# Minibinder design review: ATP-citrate synthase citrate-binding domain-containing protein

The target was a bacterial ATP-citrate synthase citrate-binding domain-containing protein.

Target sequence: MDHRGVAGRLVEFPGSLGLLIGGGGASLTIFDAILRHGGEPANYCEIGGNPTPDKVARLTELIVNQPKVERLAVIMNVVNNTQADLIAEGVIRGIIAAGKVPEETIVMFRLPGSGEQRCREILAAHHVAFTDRSVAIDEAALKAVDAVRAVKGTEVRTLT

Starting minibinder: DNNILIVRAPSLKDPKLQRAVMKFVEERKDKDDIEEIRKELEKLLKDQGVLDDVEVEFILYKPN

The two are predicted to dock like this:
Amino acid sequence: MDHRGVAGRLVEFPGSLGLLIGGGGASLTIFDAILRHGGEPANYCEIGGNPTPDKVARLTELIVNQPKVERLAVIMNVVNNTQADLIAEGVIRGIIAAGKVPEETIVMFRLPGSGEQRCREILAAHHVAFTDRSVAIDEAALKAVDAVRAVKGTEVRTLT
Amino acid sequence: DNNILIVRAPSLKDPKLQRAVMKFVEERKDKDDIEEIRKELEKLLKDQGVLDDVEVEFILYKPN
Repeated sequence: MDHRGVAGRLVEFPGSLGLLIGGGGASLTIFDAILRHGGEPANYCEIGGNPTPDKVARLTELIVNQPKVERLAVIMNVVNNTQADLIAEGVIRGIIAAGKVPEETIVMFRLPGSGEQRCREILAAHHVAFTDRSVAIDEAALKAVDAVRAVKGTEVRTLT
Repeated sequence: DNNILIVRAPSLKDPKLQRAVMKFVEERKDKDDIEEIRKELEKLLKDQGVLDDVEVEFILYKPN
């Protein structure tokens, strides 16, 4: 959903998992799934169903520039005209603009939509896996939370 | 011009309250009166008994 005077709303929370989420109101469901699985979100947002690469890049940069953000989950639902390749383009640009590495930042990229082949190519160039519609939103959220927890457990053990 | 309203709640760790604030903001996505939104959010937090414990900041981000 796109706001004409104010293009978007970003709610920042204290967690370390950045969320780029949306698609036909799915942001509410996706956020709930992250919380239900015990995730600690860094933010809430609604990116809309067919955002431009520029909008995606700006929002991604804002999310991953938060000091405590360690990982980014990109989880979206199918709505009219969702273009997966344009979203991937924007996400990659936003992460790089923040001075971060996409492979080290993206923990989940689940996005049904058109342009899947180009989306996979863009992500593969940055060593990022694509997750299609065969993985439900709830499962994608669980995988993202689990991946973040595994990293934190490893870091604690290494430091002690 | 694609301004972004940032609602910053850096100490709000309670998942129930995070969900409530998220829903509050989403329900008002078409409203532009930032001061009214701020007052309504403060009322929500006061009704939850946490207003004094939660720091909330409103920022209008203007792209380059």

All structures and binding effects described here were computed, and none was measured.

## I4L

Binder Ile4, on the first strand, only grazed target Gly8, Leu10, Leu59 and Leu62. The I4L candidate was predicted to engage the target about as well as the starting design, which remained the template, meaning the best design so far. Leucine rested against target Gly8, Arg9 and Leu59, apparently an equivalent way to place the same hydrophobic bulk.

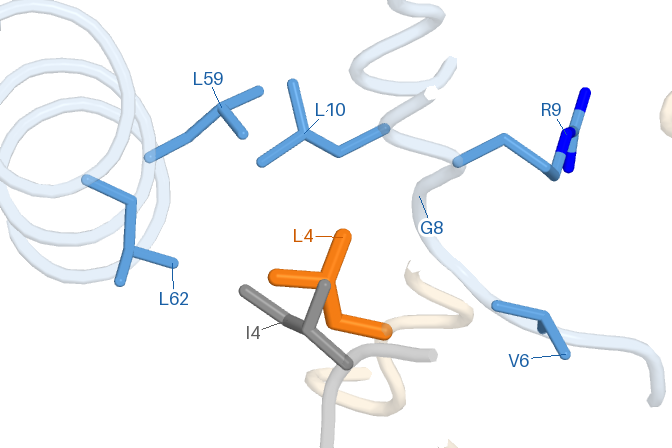
I4L, with the old side chain in gray, the new one in orange, and target residues including Gly8, Arg9 and Leu59 in blue. Here and below, any dashes link polar atoms that lie close in one sampled model; only those that persist from model to model count as bonds in the text.

## L5S and R19L

Binder Leu5 paired its strand backbone with target Gly8 and Leu10 and touched Arg9. Binder Arg19, on the helix, formed a salt bridge with target Asp32 and touched Leu35. With both mutations, affinity was expected to stay put. Serine kept the pairing and hydrogen-bonded to target Arg9, while leucine met target Leu28, Phe31, Asp32 and Leu35. The new contacts may have offset the lost salt bridge.

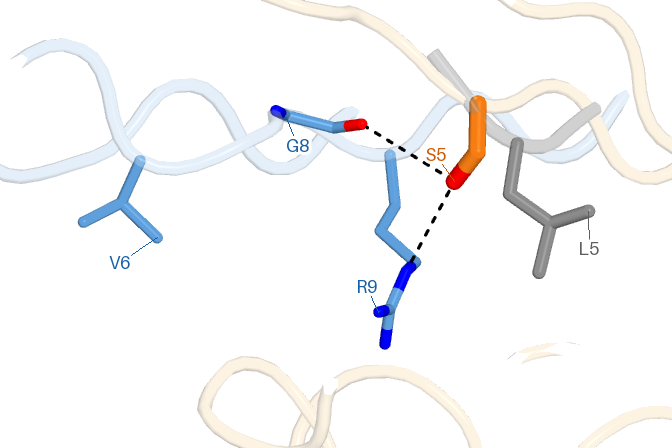
L5S beside target Val6, Gly8 and Arg9.

## Q18V

Binder Gln18 reached from the helix to target Phe13 and Phe31. Computed against the template, Q18V was negative for binding. Valine still touched both rings, but binder Ala9 lost target Phe13 and binder Lys13 lost target Pro14. A beta-branched residue, generally less comfortable in a helix, may have disturbed the neighboring loop's fit.

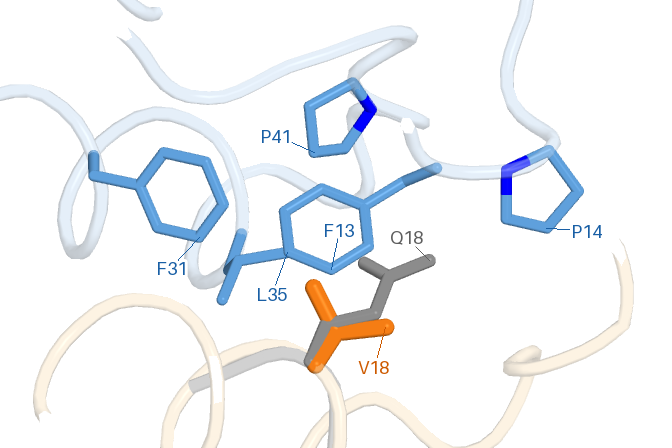
Q18V with target Phe13, Pro14 and Phe31.

## R19K

R19K changed the binder helix residue that met target Asp32 and Leu35. Predicted engagement was comparable to the template's. Lysine preserved both the salt bridge and the leucine contact, suggesting that either positive side chain could serve here.

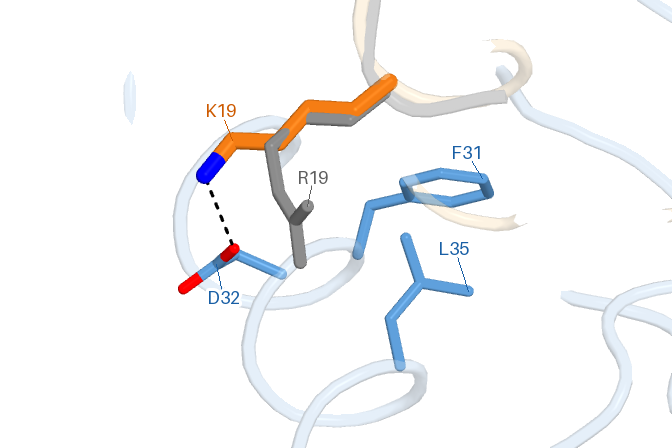
R19K near target Phe31, Asp32 and Leu35.

## Q18R

Q18R put a long, charged side chain where binder Gln18 touched target Phe13 and Phe31. This candidate's engagement was predicted to fade. Arginine lay against target Phe13 and Pro14, leaving Phe31. As with valine, binder Ala9 lost target Phe13, so both replacements may have unsettled the same loop.

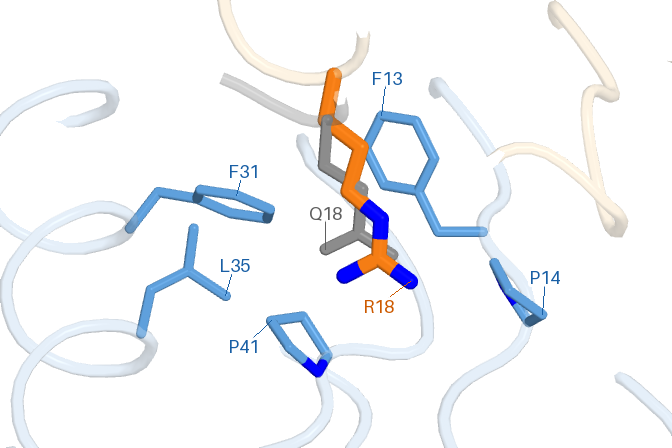
Q18R among target Phe13, Pro14, Phe31 and Leu35.

## I6M and M22D

Binder Ile6, on the first strand, touched target Leu10 and Glu12, and binder Met22, on the helix, sat against target Leu28, Phe31 and Tyr44. With both replaced, affinity was expected to fall sharply. The model gave no reliable bound arrangement. Burying aspartate's charge in a hydrophobic patch was a plausible cause, although neither mutation was tested alone.

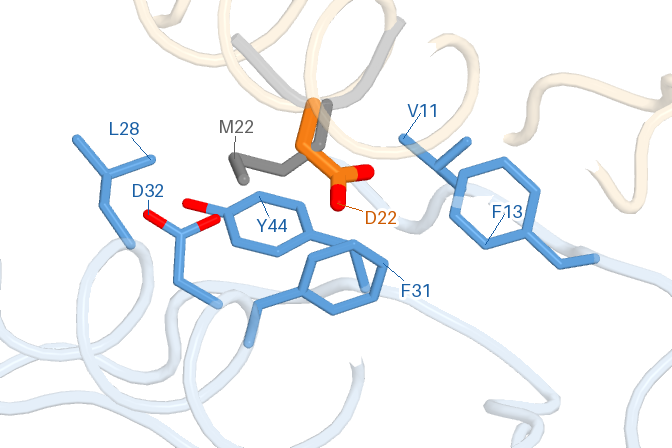
M22D laid onto the template's pose, with target Leu28, Phe31 and Tyr44.

## A9H and R19I

Binder Ala9, in the loop after the first strand, shared backbone hydrogen bonding with target Glu12 and touched Phe13, while binder Arg19 met target Asp32 and Leu35. The pair of mutations was computed to bind less well than the template. Histidine only brushed target Glu12, and isoleucine touched target Phe31 and Leu35 with no salt bridge. Losses at either site could have been responsible.

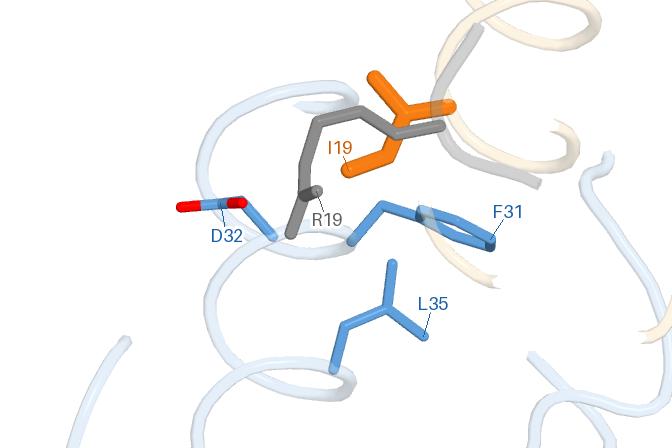
R19I facing target Phe31, Asp32 and Leu35.

## E26D

Binder Glu26, on the helix, touched target Leu28 and hydrogen-bonded to Tyr44, close to the like charge of target Glu46. E26D left modelled engagement essentially unchanged. Aspartate kept the hydrogen bond and gained a salt bridge with target Arg9, but gave up Leu28, perhaps an even trade.

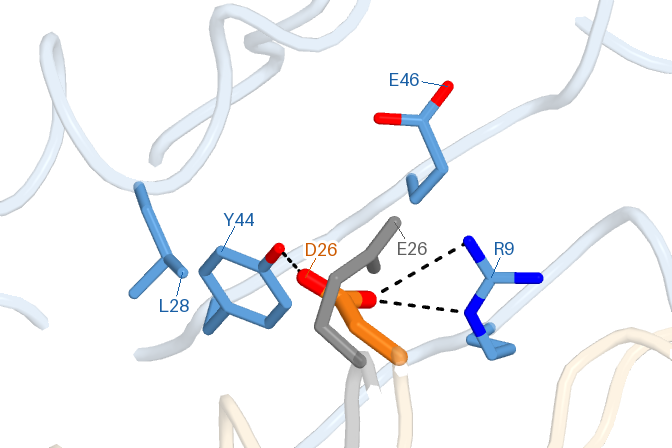
E26D with target Arg9, Leu28, Tyr44 and Glu46.

## I4A

I4A shortened the binder strand residue lying loosely over target Gly8, Leu10, Leu59 and Leu62. The candidate's engagement was predicted to weaken. Alanine made only glancing contact with target Val6, Gly8 and Leu59. Since leucine had been tolerated, hydrophobic bulk probably mattered even where contact looked light.

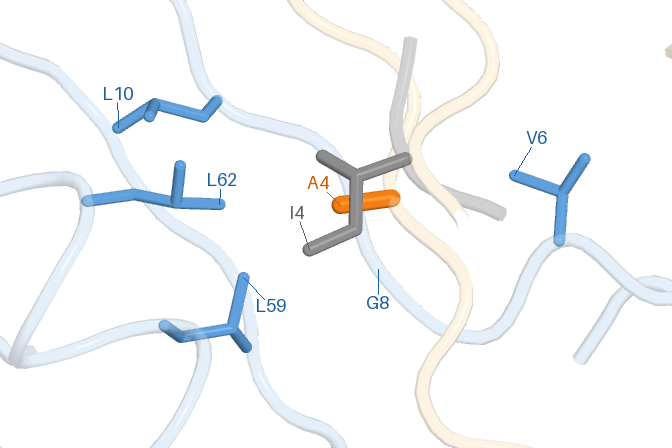
I4A opposite target Gly8, Leu10, Leu59 and Leu62.

## E26M

E26M removed the charge from binder Glu26, which contacted target Leu28 and Tyr44 near Glu46. With this mutation, affinity was expected to increase, and the candidate became the template. Methionine lost the hydrogen bond but lay against both Leu28 and Tyr44. It probably suited these hydrophobic surfaces and relieved repulsion from target Glu46, whereas aspartate had retained the negative charge.

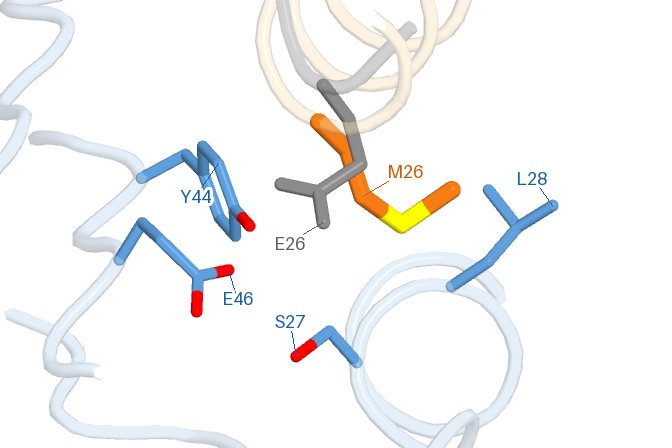
E26M beside target Ser27, Leu28, Tyr44 and Glu46.

## R19K and R28E

On the binder helix, Arg19 now touched target Leu28 and Leu35 while bridging to Asp32, and the backbone of binder Arg28 hydrogen-bonded to target Arg9. Computed against the new template, the pair was negative for binding. Both polar interactions survived, though lysine no longer reached Leu35, so the contacts explained little. R19K had been neutral on the earlier template, which cast suspicion on the charge reversal without proving it responsible.

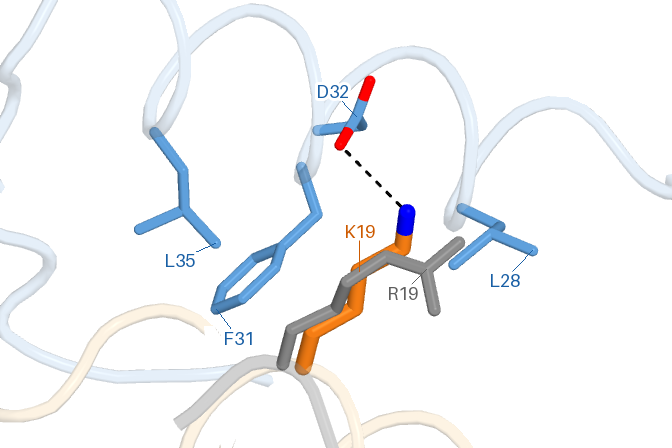
R19K with target Leu28, Phe31, Asp32 and Leu35.

## P10L

Binder Pro10, in the loop after the first strand, skimmed target Glu12 and Pro14. P10L improved predicted engagement and joined E26M in the template. Leucine settled against target Glu12 and Phe13. Its longer nonpolar side chain probably covered surface that proline's compact ring could not reach.

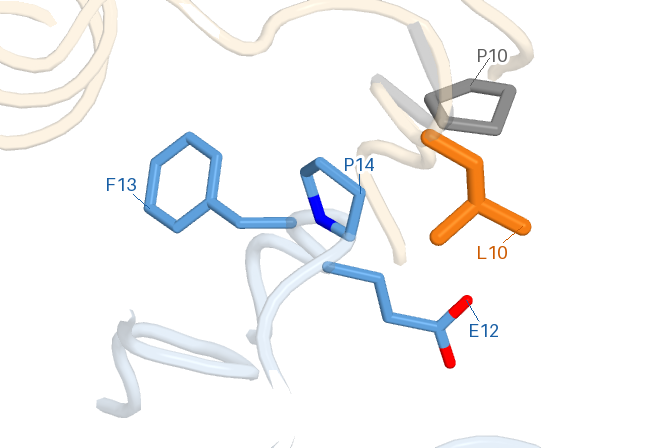
P10L next to target Glu12, Phe13 and Pro14.

## R8K

Binder Arg8, on the first strand, lay along target Glu12 and formed a salt bridge with it. The R8K candidate's engagement was predicted to drop steeply. Lysine still touched Glu12, but the bridge disappeared, as did contacts from binder Met22 and Met26 to target Ser27 and Leu28, respectively. Arginine's reach and forked hydrogen-bonding group apparently supplied something that charge alone did not.

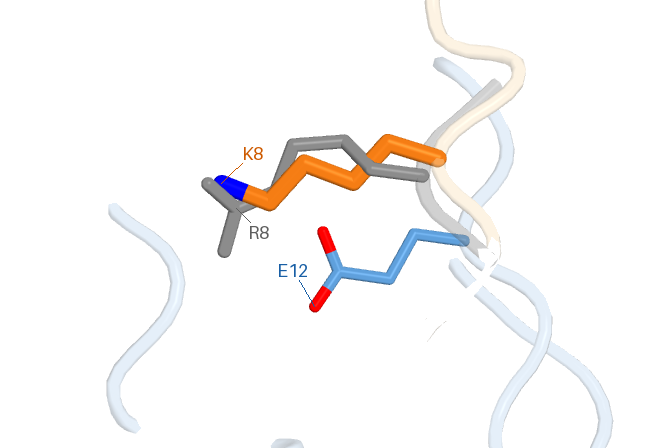
R8K alongside target Glu12.

## D32H

Binder Asp32, in the loop after the first helix, touched target His3. With D32H, affinity was expected to hold steady, and the template was kept. Histidine contacted target Asp2 instead, seemingly exchanging one peripheral contact for another.

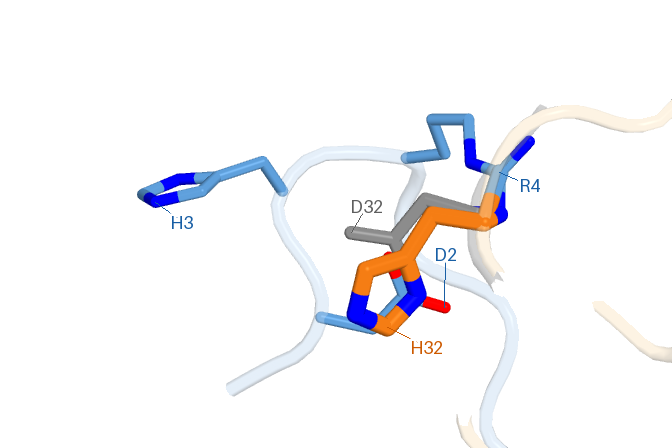
D32H near target Asp2, His3 and Arg4.

## D1S and D32N

Binder Asp1, at the chain's tip, made faint contact with target Gly5 and Ala7, while binder Asp32 touched target His3. The computed effect of neutralizing both was positive for binding, and both mutations entered the template. Serine hydrogen-bonded to the backbone of target Gly5, and asparagine rested against target Arg4 and Gly5. A closer fit to the target's N-terminal loop may have helped, but neither mutation could be credited separately.

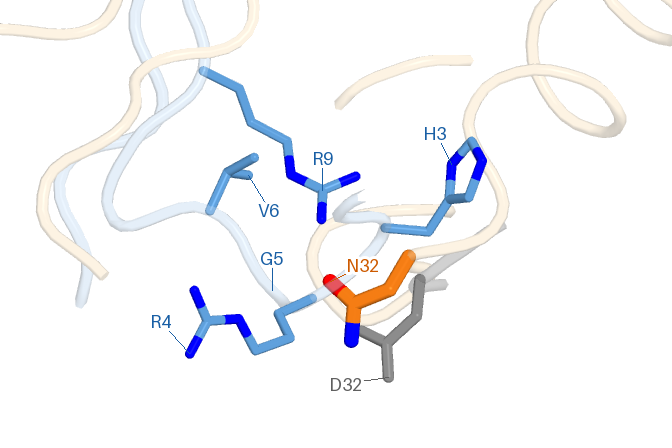
D32N with target His3, Arg4 and Gly5.

## M22V

Binder Met22 now reached from the helix to target Phe13, Ser27, Leu28, Phe31 and Tyr44. M22V greatly reduced predicted engagement. Valine touched only target Val11, the binder shifted, and its Ile4 lost target Gly8, Leu59 and Leu62. Methionine's long, flexible side chain likely anchored the helix in a way that short, branched valine could not, consistent with the earlier candidate carrying aspartate here.

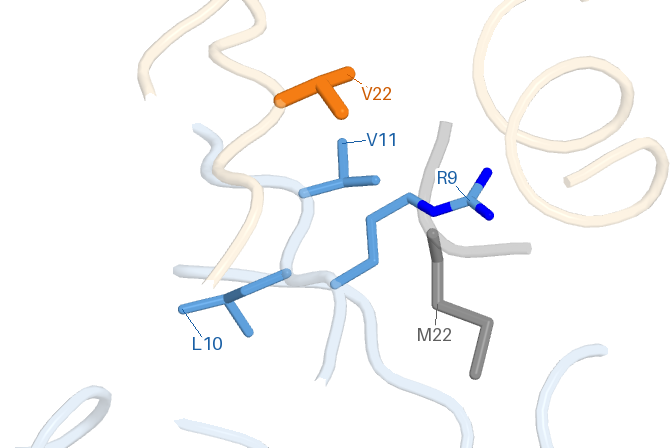
M22V with the old binder laid onto the new pose, beside target Arg9, Leu10 and Val11.

## N3G

Binder Asn3, just before the first strand, shared backbone hydrogen bonding with target Ala7. The N3G candidate's engagement was predicted to diminish. Glycine bonded to both target Ala7 and Gly8, but binder Ser1 lost its bond to target Gly5, and binder Ile4 left target Leu59 and Leu62. Added flexibility may have loosened this end of the binder.

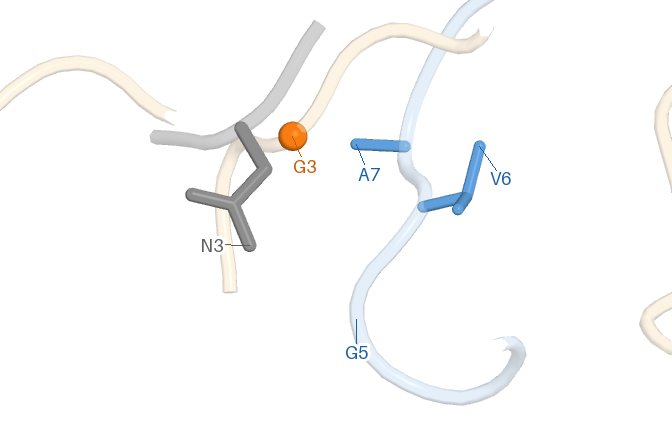
N3G along target Gly5, Val6 and Ala7.

## A9K

A9K enlarged the binder loop residue that bonded to the backbone of target Glu12 and touched Phe13. With this mutation, affinity was expected to decrease. Lysine found no lasting partner, and neighboring binder Leu10 lost target Glu12 and Phe13. Together with the earlier histidine candidate, this suggested that the loop needed a small residue here to lie close.

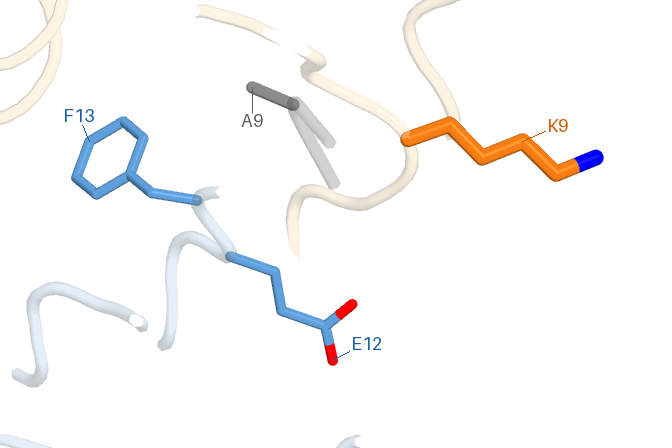
A9K beside target Glu12 and Phe13.

## R8G and Y61L

Binder Arg8 held the salt bridge to target Glu12, and binder Tyr61, on the second strand, touched target Leu62. Computed against the template, the pair weakened binding. Glycine scarcely reached Glu12, while leucine met target Arg58, which binder Pro63 no longer touched. The missing salt bridge was a likely contributor, given R8K, but the effects were not separated.

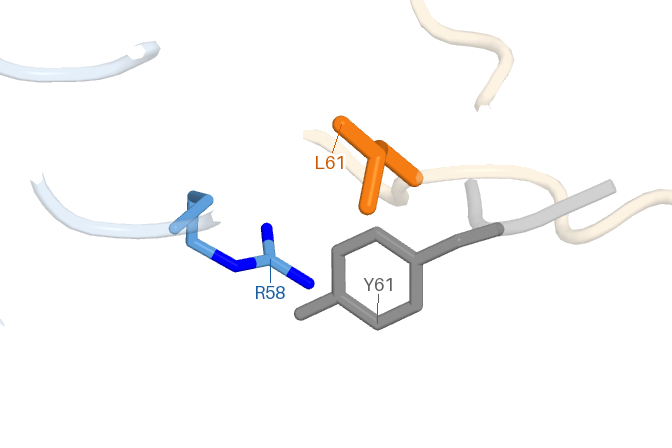
Y61L with the old binder laid onto the new pose, near target Arg58.

## D1S, P10L, E26M and D32N together

The best design overall carried these four mutations. It was predicted to bind far better than the starting design, and its interface was modelled with confidence.

Final sequence: SNNILIVRALSLKDPKLQRAVMKFVMERKDKNDIEEIRKELEKLLKDQGVLDDVEVEFILYKPN

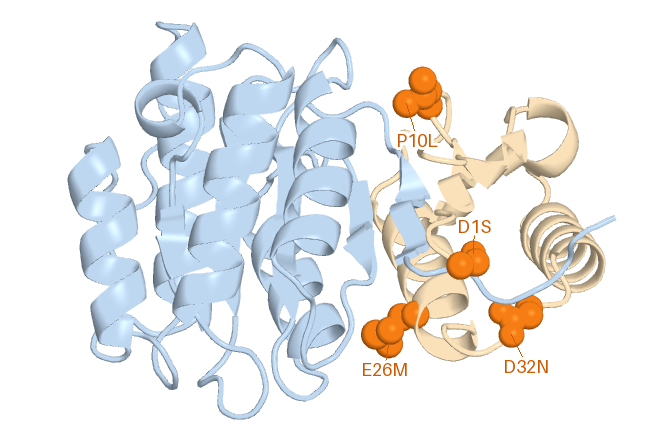
The whole final complex, with the target in pale blue, the binder in pale orange, and side chains that differ from the start as orange spheres.

## What this target wants from a binder

The predictions favored a binder whose residues 3 to 9 paired, backbone to backbone, with target Ala7 through Glu12. Along that stretch of the binder, they preferred asparagine to glycine at position 3, isoleucine or leucine at 4, arginine at 8 for the salt bridge to target Glu12, and a small alanine at 9. Binder Leu10 extended the contact onto target Phe13.

On the binder helix, they favored long nonpolar side chains, with Met22 against the target patch of Phe13, Leu28, Phe31 and Tyr44, and binder Met26 beside it. Glutamine was the best residue tried at binder position 18, while 19 accepted lysine as a single mutation. Neutral, polar binder Ser1 and Asn32 were favored as a pair beside the target's N-terminal loop.

The predictions argued most strongly against shortening binder Met22 or exchanging Arg8 for lysine. They also disfavored trimming binder position 4 or enlarging 9, and preferred to keep negative charge at 26 away from target Glu46.